# Point mutations in a minibinder against an HTH arsR-type domain-containing protein

The target is an HTH arsR-type domain-containing protein, shown here by what may be a single domain.

Target sequence: MPETEHGRIGADAVAASEDSMPDWIDVFALCADATRMKILIAMHAAPDSSVSQLAAATSLGANTVTQALATLYKAGVVDVRADGRYRRWILTHPDVHRLLHQMQAPHSALHPEHHEP

Starting binder sequence: SPPLSEEEKNERFMRRLREFLRESGAGPSPAVLAAISSAEAEASLLLRTDILLADGDAGDDAELGANLEELFTQNFRPEVVEWMRREFLVYLAQ

Predicted complex (target, then binder):
């Protein structure tokens, strides 16, 4: 009995994706929030931002930014570095970074030439 | 002796907050506990407090105080809010 090639190809693709699929589902769930997306977009454009800089960039209150950063930090999407007395927030999740890149074709005016890998 | 750095002040605030929550048994408000587990609620609120204190580009102490007031009144039981108000005065005096 011939097996369907479409069915086999599809099954192989699903099997090949099983290890990464839960992580992608988590990424989409984290990104399905306007507040978190604004903050992620701002961080992608301007790495090493403080809470105050993110609040200004997104027109959100400091507590709203702080809550979003706590959620993203717990999920492993962002990290924080000490810079003297400053805390600087960076996007560390490669899949989230790639997703934001696809969504945001232009980079900031400060990085017009860097663009693509 | 010199005044405490912002980092030292923040570390002391967080240490004393953890001590107060442990000693008093007080913690997140009933509304927060209805939404998530007690352990998750406390850990999340401690992290948010730490992040808020660690913002080196924050405006002035009045802005920090307003942000702490908002965070605590919305998320903690009243006795924790009262503790925070007193402890923030200690924070400012250092």

All structures and binding outcomes described here are computed predictions, not measurements.

(1) The expectation is that L52Y weakens binding relative to the starting design. Leu52, in helix 3 of the binder, only grazes target Ala62, Asn63 and Thr66. The mutant cannot be placed reliably on the target, so the contacts of the tyrosine are unknown. One possible explanation is that there is room beside this target helix for leucine but not for a longer, rigid aromatic side chain. The starting design remains the running best.

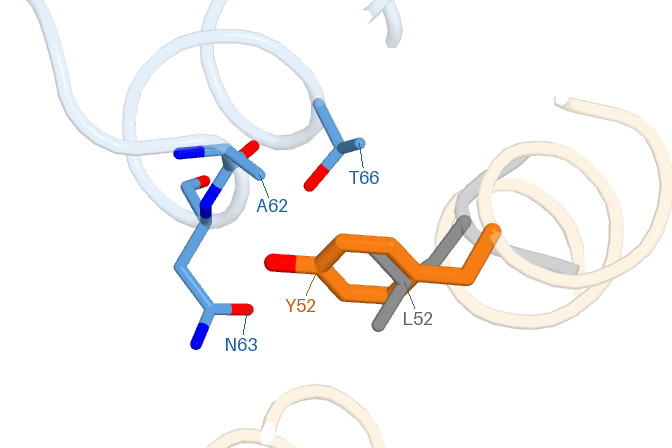
L52Y, with the old side chain in gray, the new one in orange, and target Ala62, Asn63 and Thr66 in blue. The close-ups each come from a single predicted structure, whose polar contacts are dashed; some don't hold up in repeat predictions, and the text doesn't count them.

(2) For binding to the target, D55Y is predicted to be harmful. Asp55, in the binder loop after helix 3, lies against target Val51 and Ser52 and hydrogen-bonds to both the backbone and the side chain of Ser52. No dependable complex emerges for the mutant. A compact carboxylate is well shaped to accept such bonds, and a bulky phenol probably cannot take its place. Asp55 stays.

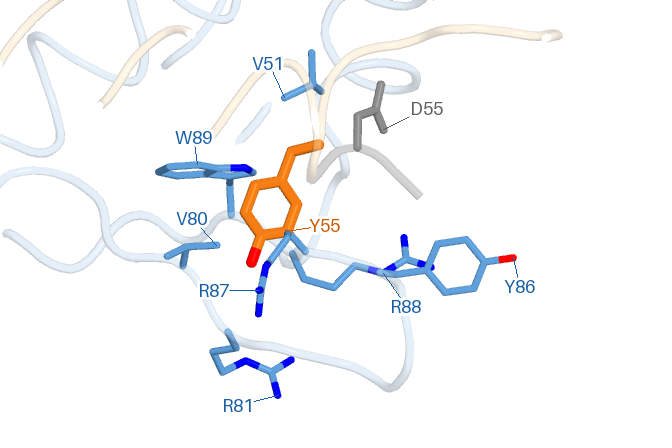
D55Y laid onto the earlier design's pose, with target residues including Val51, Tyr86, Arg87 and Trp89.

(3) It seems from the modelling that E40K, when placed in the running best, is unfavorable to binding. Glu40, in binder helix 3, forms a salt bridge with target Lys74. The mutant's position on the target is uncertain, but reversing the charge would presumably replace that attraction with repulsion between two lysines. The mutation is not kept.

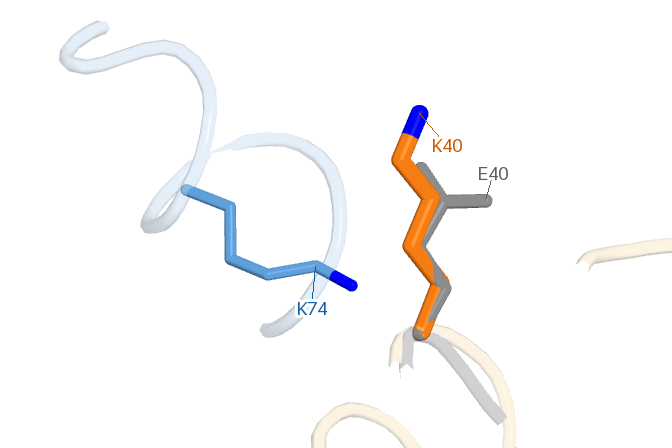
E40K beside target Lys74.

(4) Our calculations indicate that A54G favors complex formation with the target. Ala54, at the end of binder helix 3, rests against target Arg87, whereas Gly54 makes a backbone-to-backbone hydrogen bond with it. Arg87 also changes partners: it loses its salt bridge to binder Glu7, and gains both a salt bridge to binder Asp50 and a hydrogen bond to that residue's backbone. Removing the methyl group may let the two main chains approach more closely in this design. The mutant becomes the running best.

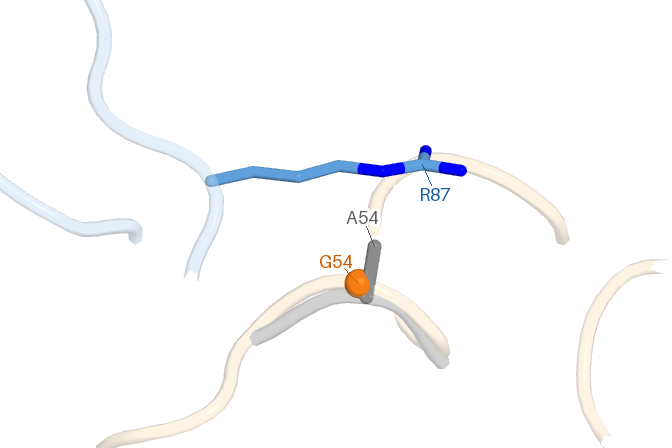
A54G beside target Arg87.

(5) If the binder is given L71H, it is expected to bind the target worse. Leu71, in binder helix 4, has only a glancing contact with target Asn63, and the histidine mutant yields no trustworthy bound structure. So small a contact does not explain the loss, although leucine might help to hold the binder's own helices together. Leu71 is retained.

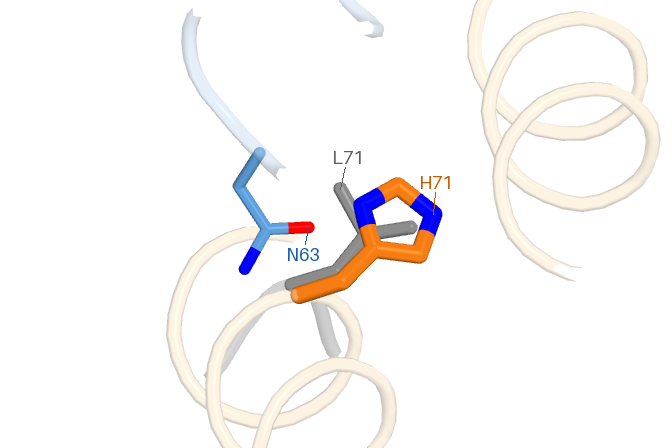
L71H near target Asn63.

(6) In the predictions, I51F appears strongly detrimental to binding. Ile51, in binder helix 3, sits in a largely hydrophobic patch formed by target Thr66, Leu69, Ala70 and Trp89. Where the phenylalanine would lie is unresolved. Since it is also hydrophobic, the likely difficulty is shape, as a broad, rigid ring may not fit among these residues. The running best is unchanged.

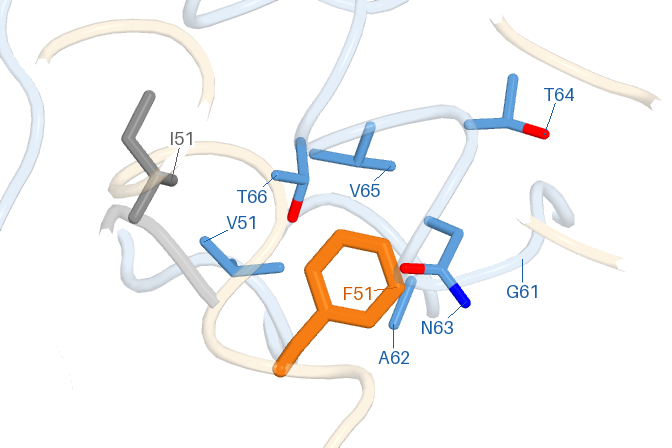
I51F laid onto the earlier design's pose, with target Val51 and the stretch from Gly61 to Thr66.

(7) The prediction is that N67H greatly weakens binding. Asn67, in binder helix 4, hydrogen-bonds through its backbone to target Asn63, while the mutant has no well-defined binding geometry. Histidine offers the same backbone groups, so that bond alone does not account for the result. The asparagine side chain may support the local structure in a way that an imidazole ring cannot. The mutation is set aside.

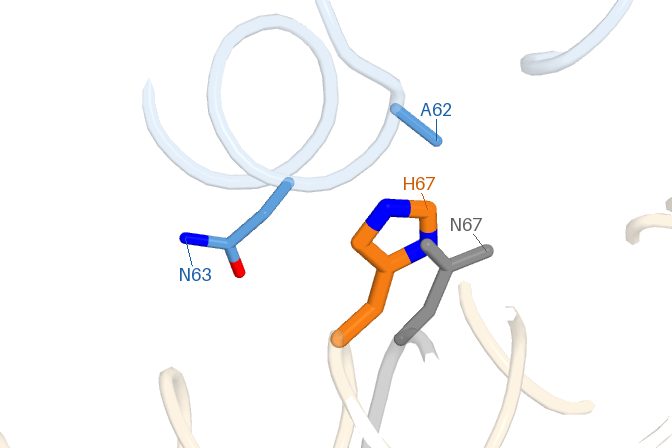
N67H near target Ala62 and Asn63.

(8) For binding to the target, D55E is computed to be very harmful. Glutamate keeps the charge of binder Asp55 and adds just one methylene, yet the mutant cannot be positioned with any certainty. The extra length probably carries the carboxylate past the point where it can engage the backbone and hydroxyl of target Ser52. Together with D55Y, this suggests that the site depends on precise geometry and that negative charge is not enough. Asp55 again stays.

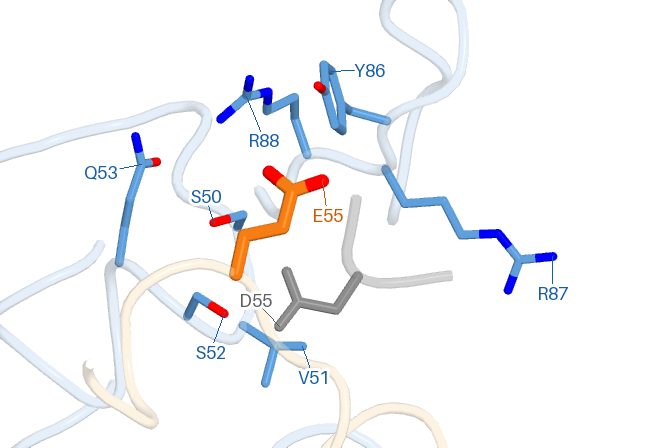
D55E laid onto the earlier design's pose, with target Ser50 to Gln53 and Tyr86 to Arg88.

(9) It seems from the calculations that I51V, placed in the running best, is highly unfavorable to binding. Valine keeps the beta branch of binder Ile51 but is one carbon smaller. There is no reliable model of its contacts, though it plausibly falls short of filling the space among target Thr66, Leu69, Ala70 and Trp89. A smaller hydrophobic residue thus fares poorly here, as the aromatic one does, and it is not adopted.

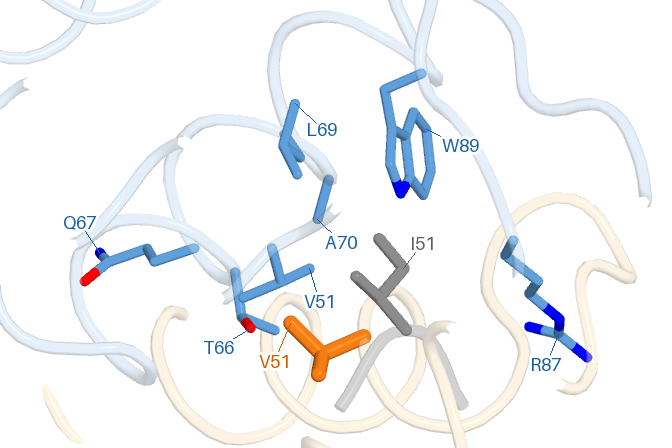
I51V laid onto the earlier design's pose, with target residues including Thr66, Leu69, Ala70 and Trp89.

(10) Our calculations indicate that E70R strongly disfavors complex formation. Glu70, in binder helix 4, hydrogen-bonds to target Asn63, and the mutant gives no convincing arrangement of the two proteins. Glutamate can accept a hydrogen bond from the asparagine amide, whereas the arginine side chain is a donor, longer and opposite in charge. Any of these differences could be responsible. Glu70 is kept.

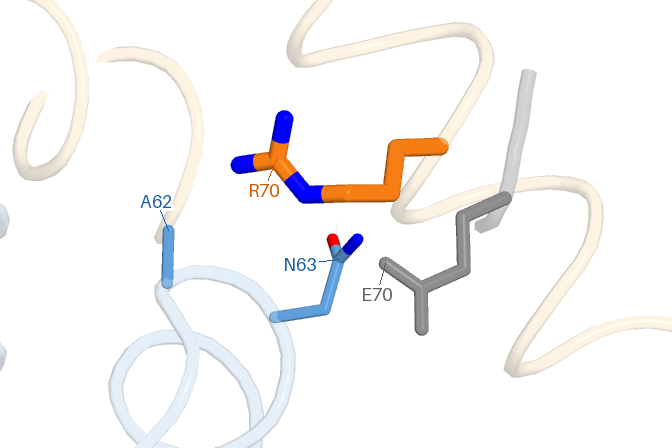
E70R laid onto the earlier design's pose, with target Ala62 and Asn63.

(11) If the binder is given E6P, it is predicted to bind the target better. Glu6, at the beginning of binder helix 1, leans against target Arg85, and Pro6 does the same, so the contacts offer no clear reason for the gain. Proline is often well accommodated in the first turn of a helix, and its restricted backbone may steady this end of the binder. E6P joins A54G in the running best.

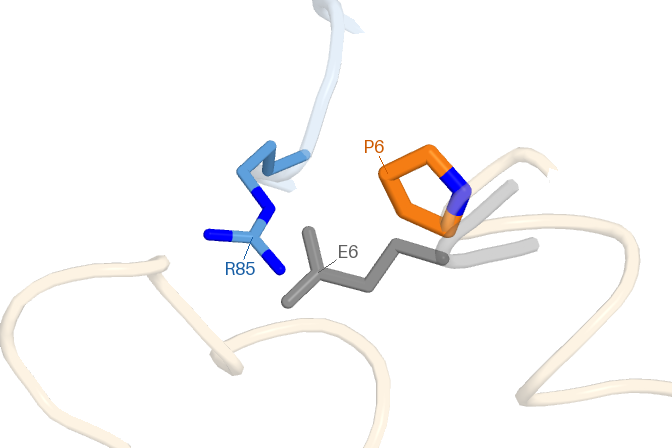
E6P beside target Arg85.

(12) I51M appears highly beneficial to predicted binding. Binder Met51 meets the same target residues as Ile51: Thr66, Leu69, Ala70 and Trp89. Its long, unbranched, flexible side chain may fill this patch better than isoleucine, reaching farther than valine without the rigid bulk of phenylalanine. Other contacts shift as well. Binder Glu7 gains contact with target Gly84, binder Arg48 hydrogen-bonds to the backbone of target Asn63, and binder Glu40 recovers the salt bridge to target Lys74 seen in the starting design. Binder Leu47 loses contact with Lys74, and the backbone of binder Asp50 gives up its hydrogen bond to target Arg87. The running best now carries E6P+I51M+A54G.

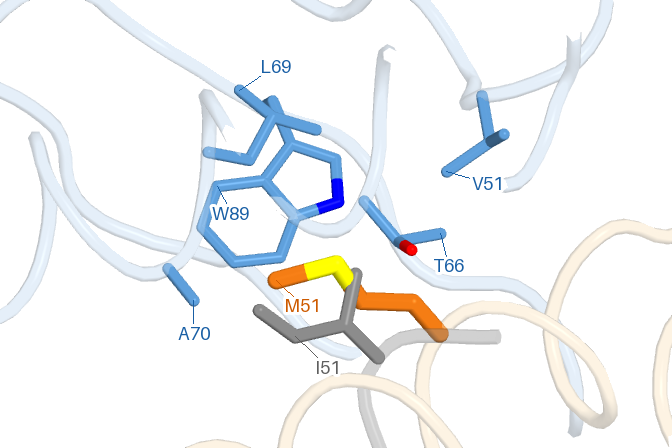
I51M among target Val51, Thr66, Leu69, Ala70 and Trp89.

(13) The expectation is that N67S weakens binding. Binder Ser67 preserves the backbone hydrogen bond that Asn67 makes to target Asn63, so the contacts leave the loss unexplained. Since both the larger histidine and the smaller serine do worse, the size and polar groups of asparagine may suit this part of helix 4 particularly well. Asn67 remains.

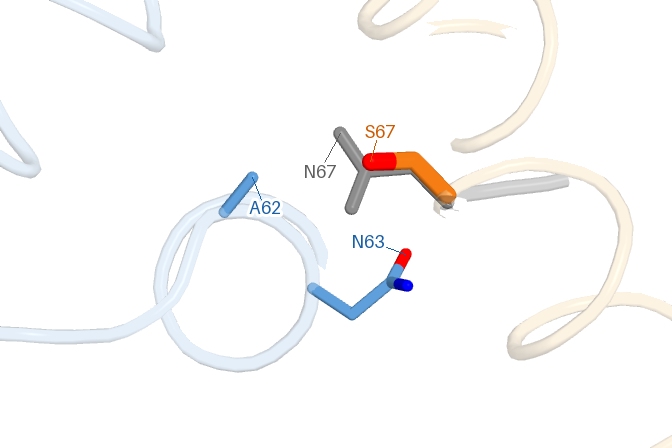
N67S near target Ala62 and Asn63.

(14) For binding to the target, G54A is predicted to be of little consequence. Restoring alanine exchanges the main-chain hydrogen bond to target Arg87 for packing against target Tyr86 and Arg87, while binder Asp57 loses a hydrogen bond to target Gln53. These changes may roughly cancel. The advantage of glycine in mutant 4 therefore seems to depend on context, since it is no longer evident with Pro6 and Met51 present. The running best keeps Gly54.

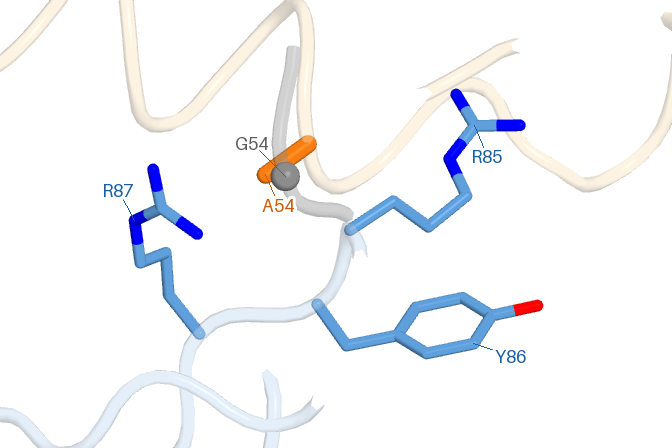
G54A beside target Arg85, Tyr86 and Arg87.

(15) It seems that D57E, when placed in the running best, makes little difference to modelled binding. Asp57, in the binder loop after helix 3, hydrogen-bonds to target Ser50 and Gln53, lies against Gln53 and forms a salt bridge with target Arg88. Glu57 merely brushes target Ser50 and Ser52. The lost contacts would suggest a penalty, but polar interactions can be worth little overall when water competes for the same groups, and that may be the case here. Asp57 is retained.

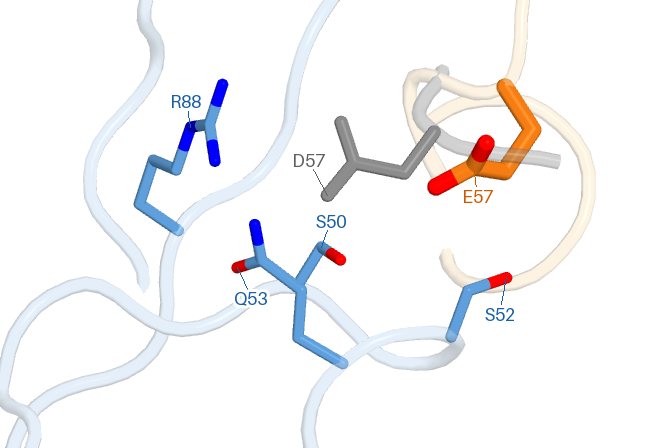
D57E with target Ser50, Ser52, Gln53 and Arg88.

(16) Our calculations indicate that E7M disfavors complex formation with the target. Glu7, in binder helix 1, lies against Gly84 and Arg85 in a target loop, and Met7 keeps both contacts. The cause may instead be electrostatic: this stretch of the target carries Arg85, Arg87 and Arg88, which could attract a glutamate even without a direct salt bridge. The mutation is not carried forward.

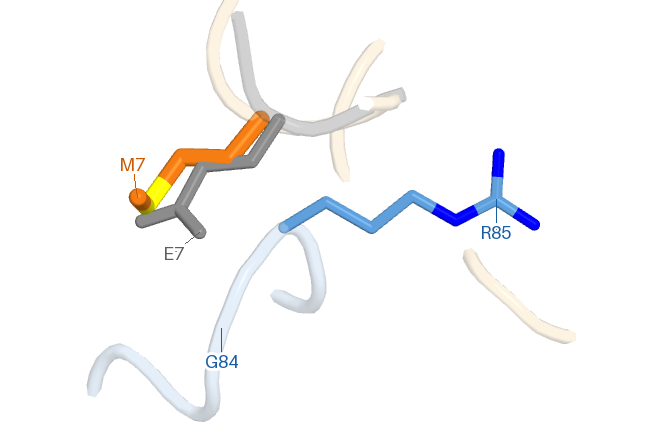
E7M beside target Gly84 and Arg85.

(17) If the binder is given D50S, it is expected to bind the target much worse. Asp50, in binder helix 3, forms a salt bridge with target Arg87, whereas the serine that replaces it hardly reaches that residue. A short, neutral side chain cannot balance the charge of the guanidinium group, and the size of the loss suggests that this ion pair is an important anchor. Asp50 stays.

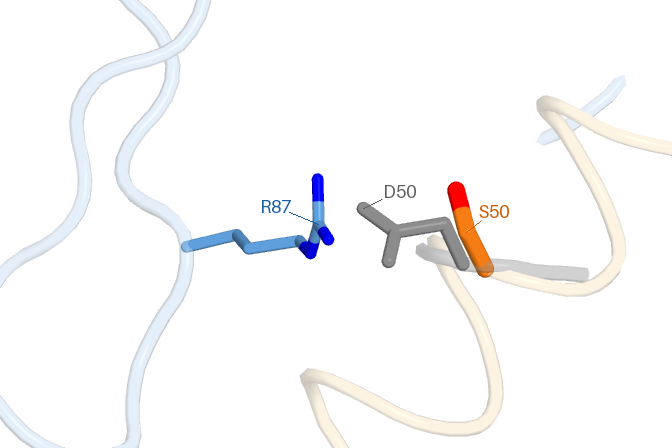
D50S beside target Arg87.

The best design of the series is E6P+I51M+A54G, which is predicted to bind far better than the starting design and has a confidently modelled interface.

Final binder sequence: SPPLSPEEKNERFMRRLREFLRESGAGPSPAVLAAISSAEAEASLLLRTDMLLGDGDAGDDAELGANLEELFTQNFRPEVVEWMRREFLVYLAQ

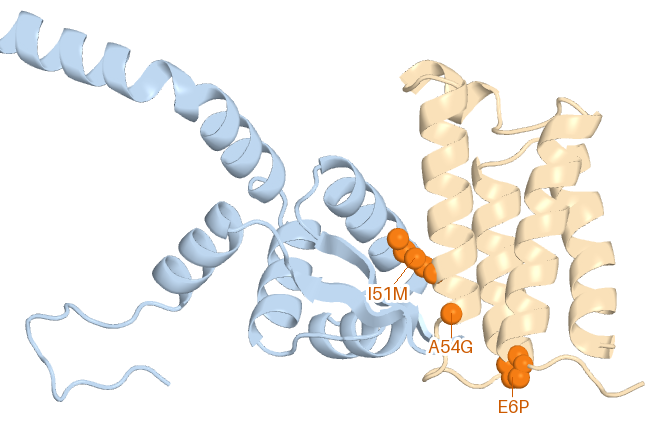
The whole final complex, with the target in pale blue, the binder in pale orange and the side chains that differ from the start as orange spheres.

The predictions favor a binder whose helix 3 covers the target patch of Thr66, Leu69, Ala70 and Trp89 with a flexible hydrophobic side chain at position 51. Methionine does much better there than isoleucine, and valine and phenylalanine do much worse. Nearby, binder Leu52 touches target Thr66 and is preferred to tyrosine. Binder Leu47 and Arg48 also lie along this target helix, although no mutant tests them.

Around that center, the predictions favor acidic binder residues facing the target's basic and polar groups. Asp50 pairing with target Arg87 and Asp55 bonding to target Ser52 appear especially important. Glutamate is preferred at binder position 70 for target Asn63, at position 40 for target Lys74, and at position 7 beside target Gly84 and Arg85. The binder also does better with Pro6, Asn67 and Leu71 than with the alternatives tried, for reasons the contacts do not reveal. In the final design, position 54 accepts glycine or alanine, and position 57 accepts aspartate or glutamate.

The changes to avoid, on these predictions, are removing the negative charge at binder position 7 or 50, reversing it at 40 or 70, lengthening or enlarging Asp55, and putting a short or aromatic side chain at position 51.